Point mutations in a nanobody against an ArsR/SmtB family transcription factor

The starting design is a nanobody (VHH) modelled against an ArsR/SmtB family metalloregulator, a transcription factor from Bacillota.

Target sequence: MTEIYKALSDESRLRILNLLLQRELCVCEIEAVLSMSQTNVSRHLNKLRSAGIVGHSKKAQWVYYALNPEFVDQHPYLYQHLKEQLNKEPQFISDLDRLNSGKTQAELCASPATKLLKEKL

Starting nanobody: QVQLVETGGGLVQPGGSLRLSCTASGFTSDFNFLNWVRQAPGKGLEWLSGIYNNDGATAYADSVKGRFTISRDNAKNTLYLQMNSLQPDDTAVYFCAKVEYKFKEYYTEPVRVIWGQGTQVTVSS

Here is the predicted structure of the unmutated complex.
């Protein structure tokens, strides 16, 4: 229980978690929506995963993250509280607006790759 | 070793259309993310469009959405960019670029770009 509250006590991790409450996402989608570096996103996801809040899977060449079903089963009231409360704050609403903007995974995941292309030379 | 060669550039009048080709040569069976990027005179690089090799999913910069179309022909190892409604500010050197990825346990990251030589597109009356 303490490890769960420690993992939840960070705004960036709550922003990432709020996206994953909506659906399974790959790291590059989270990077694009939150305008965070891959290193920063991965570090936060590792803390959420270590606390048992999220899990990961590999599909072809991509790594995806989703809520851990065991977290939802073991903490149903906390899960419902997070779903209801995070979307009342302007930053979190704005994050979901970007996630739901109609951009595909391919379009969102182009953002990390295009940063490398802009750094030619 | 992979080499990318662009063709199809040239002079076109405003409102015209042009199709660029990028042929991959060398020894690759996989393209991870194949891209078109341009550089206008005195400006930085501008990413235009990309296509993922694994499922053919496409992405476009807002500035070219609706005017440009990316596609590929796997039998010819060729990437295409169809450009319609061209205007003078589309004048640039157009590059084909392949983004390669590193696959790790917890994330996948772009790590290297293979560039073509570029082809000049000039839109002028």
């Amino acid at each position: 229980m303490t490890e769960i509250y420690k993992a939840l006590s960070d705004e960036s991790r709550l922003r990432i978690l709020n996206l994953l409450l909506q659906r399974e996402l790959c790291v590059c989608e989270i990077e694009a929506v939150l305008s965070m570096s891959q290193t920063n996103v991965s570090r936060h996801l590792n803390k959420l995963r270590s606390a048992g809040i999220v899990g990961h899977s590999k599909k072809a060449q991509w790594v995806y993250y989703a809520l851990n079903p065991e977290f939802v089963d073991q903490h149903p009231y906390l899960y419902q509280h997070l779903k209801e409360q995070l979307n009342k704050e302007p930053q979190f609403i704005s994050d979901l607006d970007r996630l739901n903007s109609g951009k595909t995974q391919a379009e969102l995941c182009a953002s990390p790759a295009t940063k490398l292309l802009k750094e030619k030379l | 070793q992979v080499q990318l060669v662009e063709t199809g550039g040239g002079l076109v009048q405003p409102g015209g259309s042009l199709r660029l080709s990028c042929t991959a040569s060398g020894f690759t069976s996989d393209f991870n993310f194949l891209n078109w990027v341009r550089q206008a005179p005195g400006k930085g690089l501008e990413w235009l469009s990309g296509i993922y090799n694994n499922d053919g999913a496409t992405a476009y910069a807002d500035s070219v959405k609706g005017r440009f179309t990316i596609s590929r022909d796997n039998a010819k190892n060729t990437l295409y960019l169809q450009m319609n409604s061209l205007q003078p500010d589309d004048t640039a050197v157009y590059f084909c670029a392949k983004v390669e990825y590193k696959f790790k346990e917890y994330y996948t990251e772009p790590v290297r770009v293979i560039w073509g030589q570029g082809t000049q597109v000039t839109v002028s009356s």

Numbering is sequential along each chain and follows no antibody scheme. The nanobody's CDR3 reaches across target residues Q61, W62 and Y65 to helical residues that include V27, Q38 and S42. CDR1, CDR2, the framework and both ends of CDR3 meet a helical stretch of the target from A106 to L117. All structures and effects on binding are computed rather than measured, and may be mistaken. Each variant is compared with the template, the best design up to that point.

1. A59Y, in CDR2, is predicted to be strongly deleterious. The original alanine rests against target E107. The variant cannot be placed on the target with confidence, so its contacts offer no explanation, although a tyrosine ring may simply need more room than the site allows. The starting design remains the template.

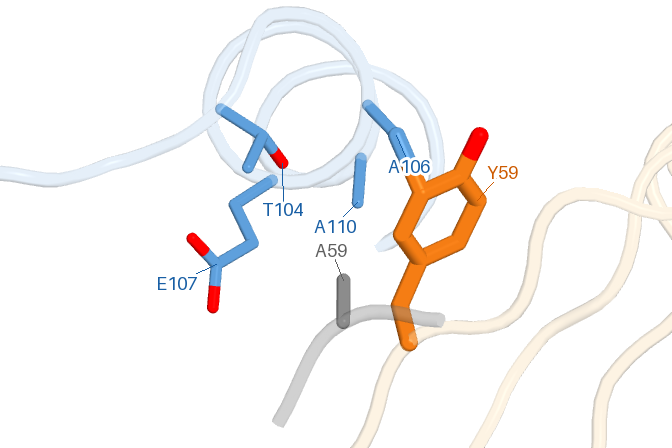
The A59Y site, with the old side chain in gray, the new one in orange, and target T104, A106, E107 and A110 in blue. Here and below, any dashes link polar atoms that lie close in one sampled model; the description keeps to bonds found in a majority of the models.

2. Y107N, in CDR3, comes out ahead in the prediction. Tyrosine lies against target V27, Q38 and S42, whereas asparagine keeps only V27. Nearby, binder F103 gains contacts with target K58, W62 and V63, while binder Y101 and V113 lose target W62 and L117, respectively. The smaller side chain may let the loop settle more closely around F103. Y107N is carried forward.

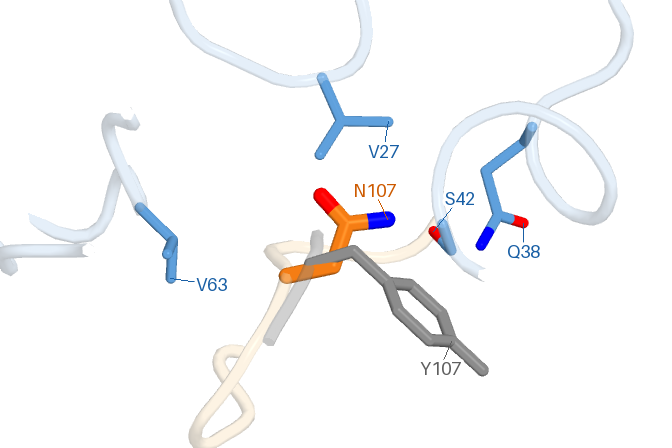
Y107N with target V27, Q38, S42 and V63.

3. With Y52W, in CDR2, the nanobody is predicted to bind more tightly. Tryptophan retains the tyrosine's packing against target W62 and A106, extends it to C109, and forms a hydrogen bond to the A106 backbone. The broader ring probably fills this space better, outweighing a lost hydrogen bond from binder N54 to the backbone of target A60. The template now carries Y107N and Y52W.

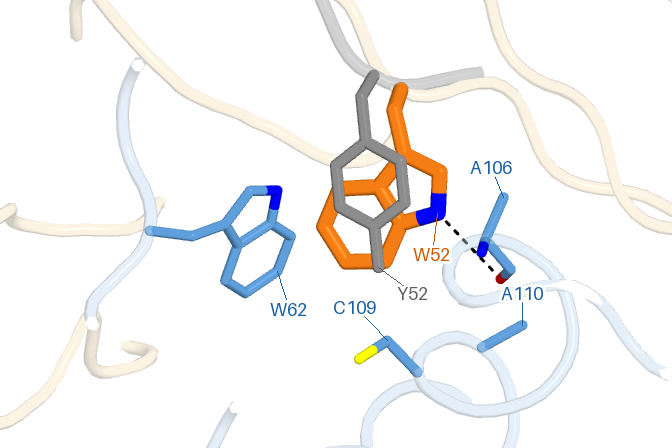
Y52W beside target W62, A106, C109 and A110.

4. T108D, in CDR3, is computed to be unfavorable. Threonine hydrogen-bonds to the backbone of target Q61 and sits against W62. Aspartate exchanges both interactions for a salt bridge with target K58, and binder F103 loses target W62 and V63. A carboxylate cannot donate a hydrogen bond as a hydroxyl can, and the new charge pair appears to be incomplete compensation. T108 stays.

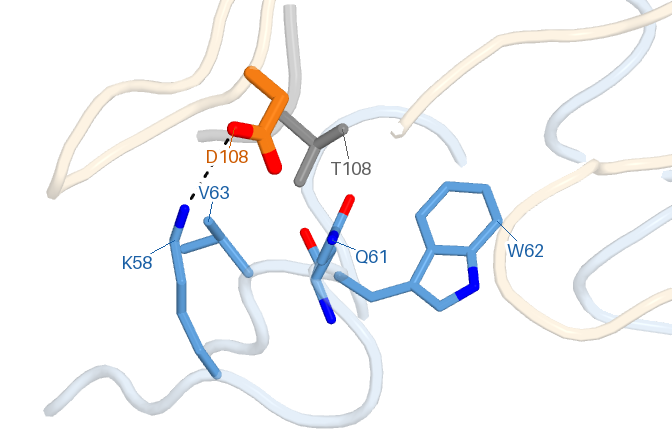
T108D with target K58, Q61, W62 and V63.

5. Y101F, in CDR3, is predicted to be neutral. Tyrosine only grazes target A113, while phenylalanine, which lacks the hydroxyl, packs against it. Binder V99, P110 and V113 also gain nonpolar contacts, without a clear net benefit. The hydroxyl seems to matter little here, and the template keeps Y101.

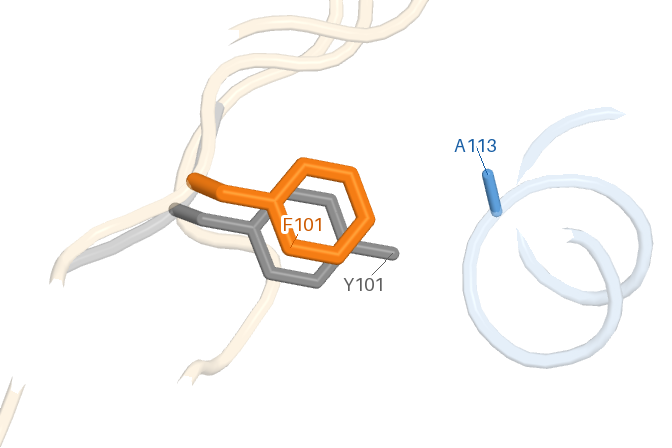
Y101F next to target A113.

6. A57D, in CDR2, comes out about level with the template in the prediction. Alanine scarcely reaches target A106. The longer aspartate makes fuller contact but forms no salt bridge or hydrogen bond with the target, which suggests a peripheral site that tolerates a charge without using it. The mutation is not kept.

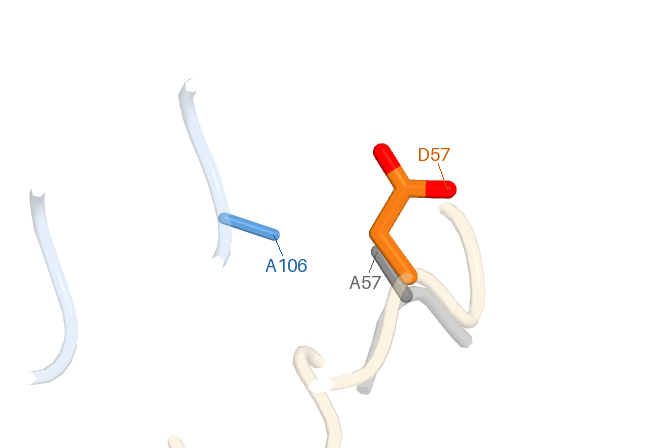
A57D next to target A106.

7. A59Y, now on the template carrying Y107N and Y52W, is predicted to destabilize the complex severely. Where alanine touches only target E107, tyrosine lies against A106, E107 and A110 and hydrogen-bonds to the E107 backbone. These added contacts do not explain the result. Taken with variant 1, it suggests that fitting a large ring against this helix has a cost that extra contact cannot repay. A59 is retained.

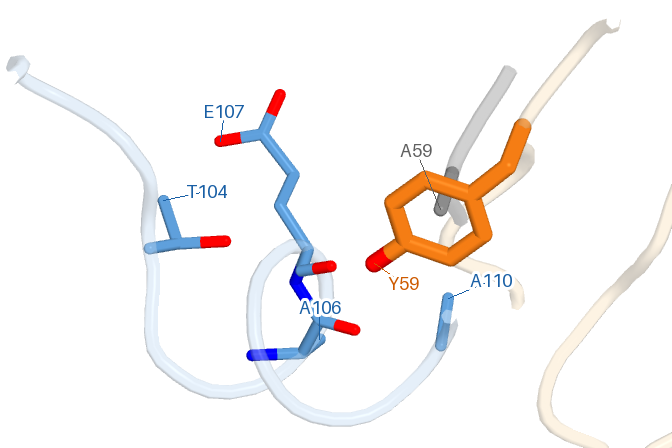
A59Y on the later template, with target T104, A106, E107 and A110.

8. The CDR3 variant Y106I is predicted to bind more weakly. Tyrosine packs against target R49 and H56, and its backbone hydrogen-bonds to target Y65. Isoleucine keeps none of this and merely brushes target V63, while the neighboring binder E105 loses its hydrogen bond to target H56. A flat aromatic ring suits arginine and histidine side chains, and a shorter, branched residue probably cannot hold the loop in the same place. The template is unchanged.

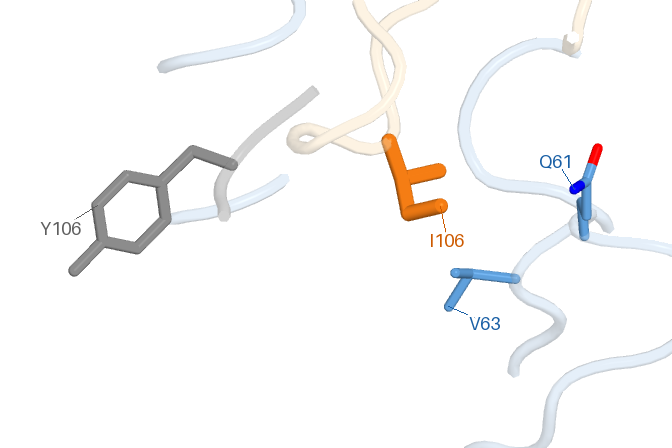
Y106I with target Q61 and V63, the old binder superimposed on the new pose.

9. P110E, also in CDR3, falls far behind in the prediction. Proline rests on target L116, whereas glutamate finds no stable partner. Binder E105 loses its polar links to target H56 and K58, and binder F103 loses target W62, although CDR2 gains some contacts. Proline likely supplies both a nonpolar surface for the leucine and a restraint on the loop's shape, and it stays in the template.

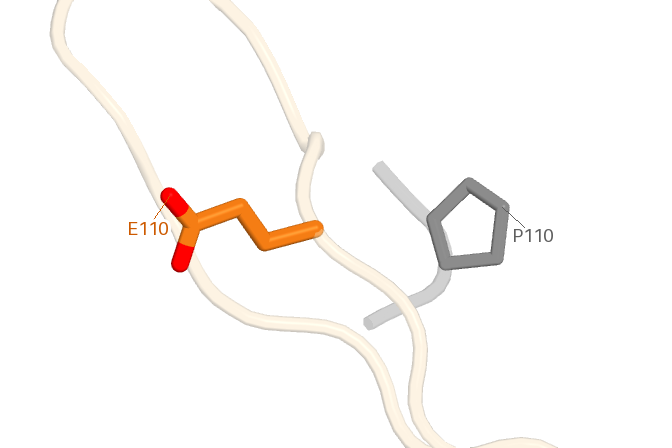
P110E, with the old binder superimposed on the new pose and no target residue near enough to be drawn.

10. T108L is computed to be highly unfavorable. Leucine preserves the contact with target W62 but has no hydroxyl to bond with the backbone of target Q61. Binder E105 also loses target H56 and K58, and new hydrogen bonds from binder N54, D55 and N107 do not rescue the variant. Nonpolar packing alone appears insufficient at this position, so threonine remains.

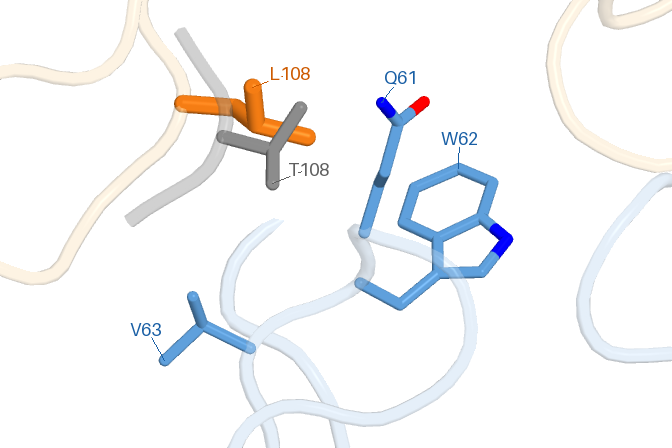
T108L with target Q61, W62 and V63.

11. T108A is predicted to be strongly deleterious. Alanine still touches target W62, but the bond to the Q61 backbone disappears, and binder F103 loses target K58 and V63. Because a small residue fails as leucine does, excess bulk is unlikely to be the whole cause. All three replacements lack the threonine's hydrogen bond, and aspartate may suffer least because of its salt bridge. T108 is again retained.

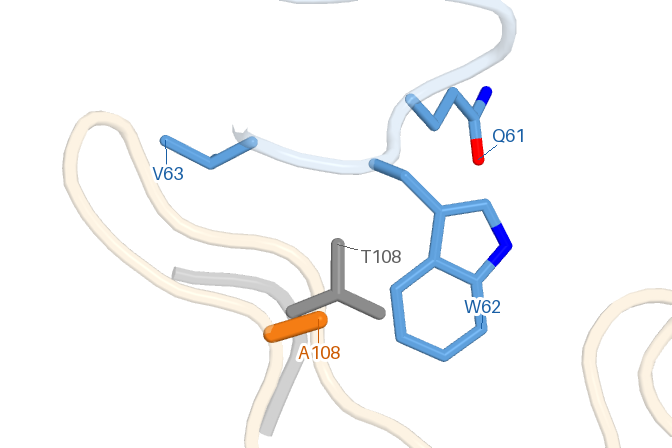
T108A with target Q61, W62 and V63.

12. E109D, in CDR3, leaves predicted binding essentially unchanged. Glutamate makes only marginal contact with target Q38, while the shorter aspartate forms a hydrogen bond to it. Such a bond may add little when both groups could otherwise bond to water. The template keeps E109.

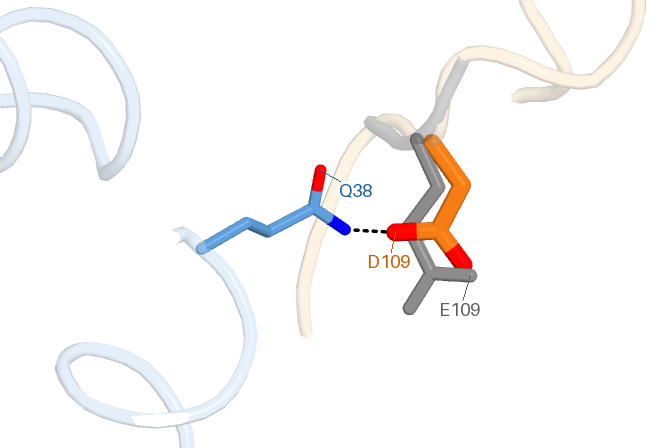
E109D next to target Q38.

13. With N107W, the nanobody is predicted to bind much more weakly. Tryptophan gives up the asparagine's contact with target V27 and lies against Q38 and S42, as the original tyrosine does. Binder F103 loses target K58, W62 and V63, the same contacts it gains in variant 2. Both results suggest that a large ring at position 107 interferes with the seating of the loop. N107 stays.

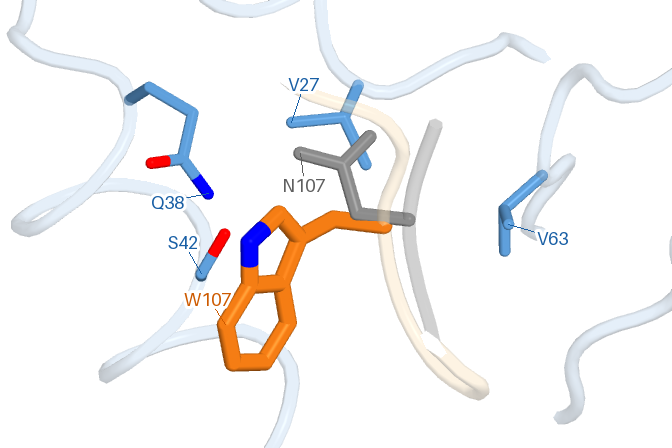
N107W with target V27, Q38, S42 and V63.

14. F103H, in CDR3, is predicted to stabilize the complex. Phenylalanine spreads over target K58, Q61, W62 and V63. Histidine concentrates on Q61, packing against it and hydrogen-bonding to both its backbone and its side chain. Binder V37, L45 and N54 gain contacts with target L117, K118 and Q61, respectively, while binder E105 loses target H56 and K58. A ring that can form hydrogen bonds seems to suit this polar loop better than a purely nonpolar one. F103H joins the template.

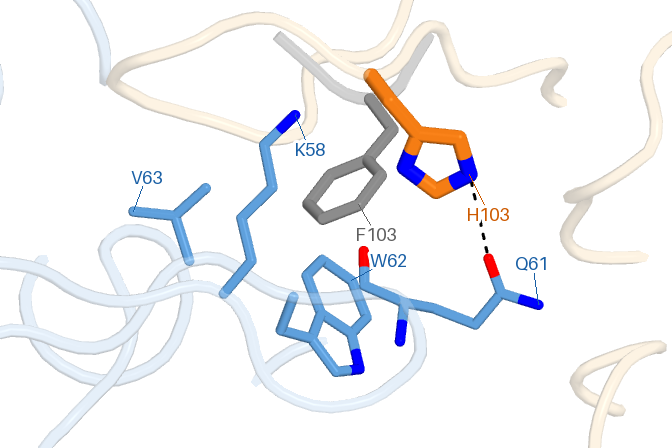
F103H with target K58, Q61, W62 and V63.

15. F31R, in CDR1, comes out behind in the prediction. Phenylalanine contacts target Q61 and W62, but arginine keeps only Q61. Binder H103 gains target K58 and W62, while framework contacts with target L117, K118 and K120 are lost and one with L121 appears. The loss of aromatic packing against W62 is a plausible cause, though the framework shifts may contribute. F31 is retained.

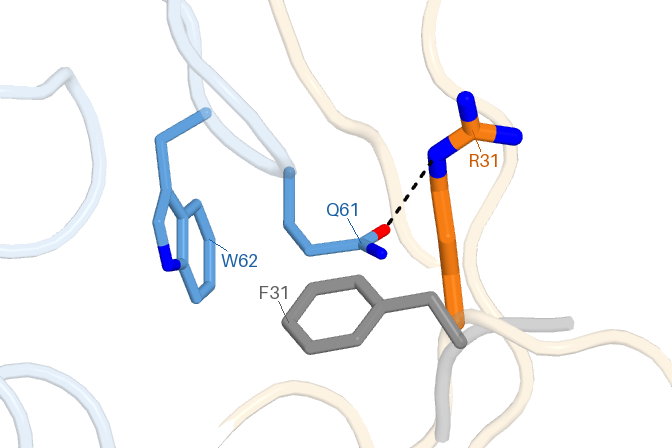
F31R with target Q61 and W62.

The best design is variant 14, which carries Y52W, F103H and Y107N and comes out far ahead of the starting design in the prediction. Its interface is modelled with confidence.

Final nanobody: QVQLVETGGGLVQPGGSLRLSCTASGFTSDFNFLNWVRQAPGKGLEWLSGIWNNDGATAYADSVKGRFTISRDNAKNTLYLQMNSLQPDDTAVYFCAKVEYKHKEYNTEPVRVIWGQGTQVTVSS

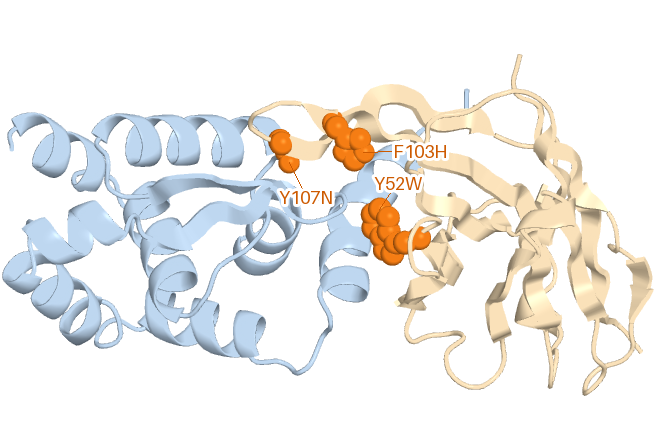
The whole final complex, with the target in pale blue, the binder in pale orange and the side chains that differ from the start as orange spheres.

The predictions favor a binder that engages both the target's Q61–W62 segment and its A106–L117 helical stretch. Target Q61 is best served by hydrogen-bonding side chains, namely histidine at binder position 103 and threonine at 108. Target W62 favors aromatic neighbors, with phenylalanine at binder position 31 and tryptophan at 52, the latter also reaching the helix. Binder Y106 holds CDR3 against target R49 and H56, and binder P110 covers target L116. Binder F33, W47, V99 and W115 add nonpolar contact along the helix, although no variant tests them.

The predictions also favor compact residues at binder positions 59 and 107, alanine and asparagine respectively, and are indifferent to A57D, Y101F and E109D. They disfavor large rings at 59 or 107, loss of the hydroxyl at 108, isoleucine in place of the ring at 106, and the charged replacements F31R and P110E.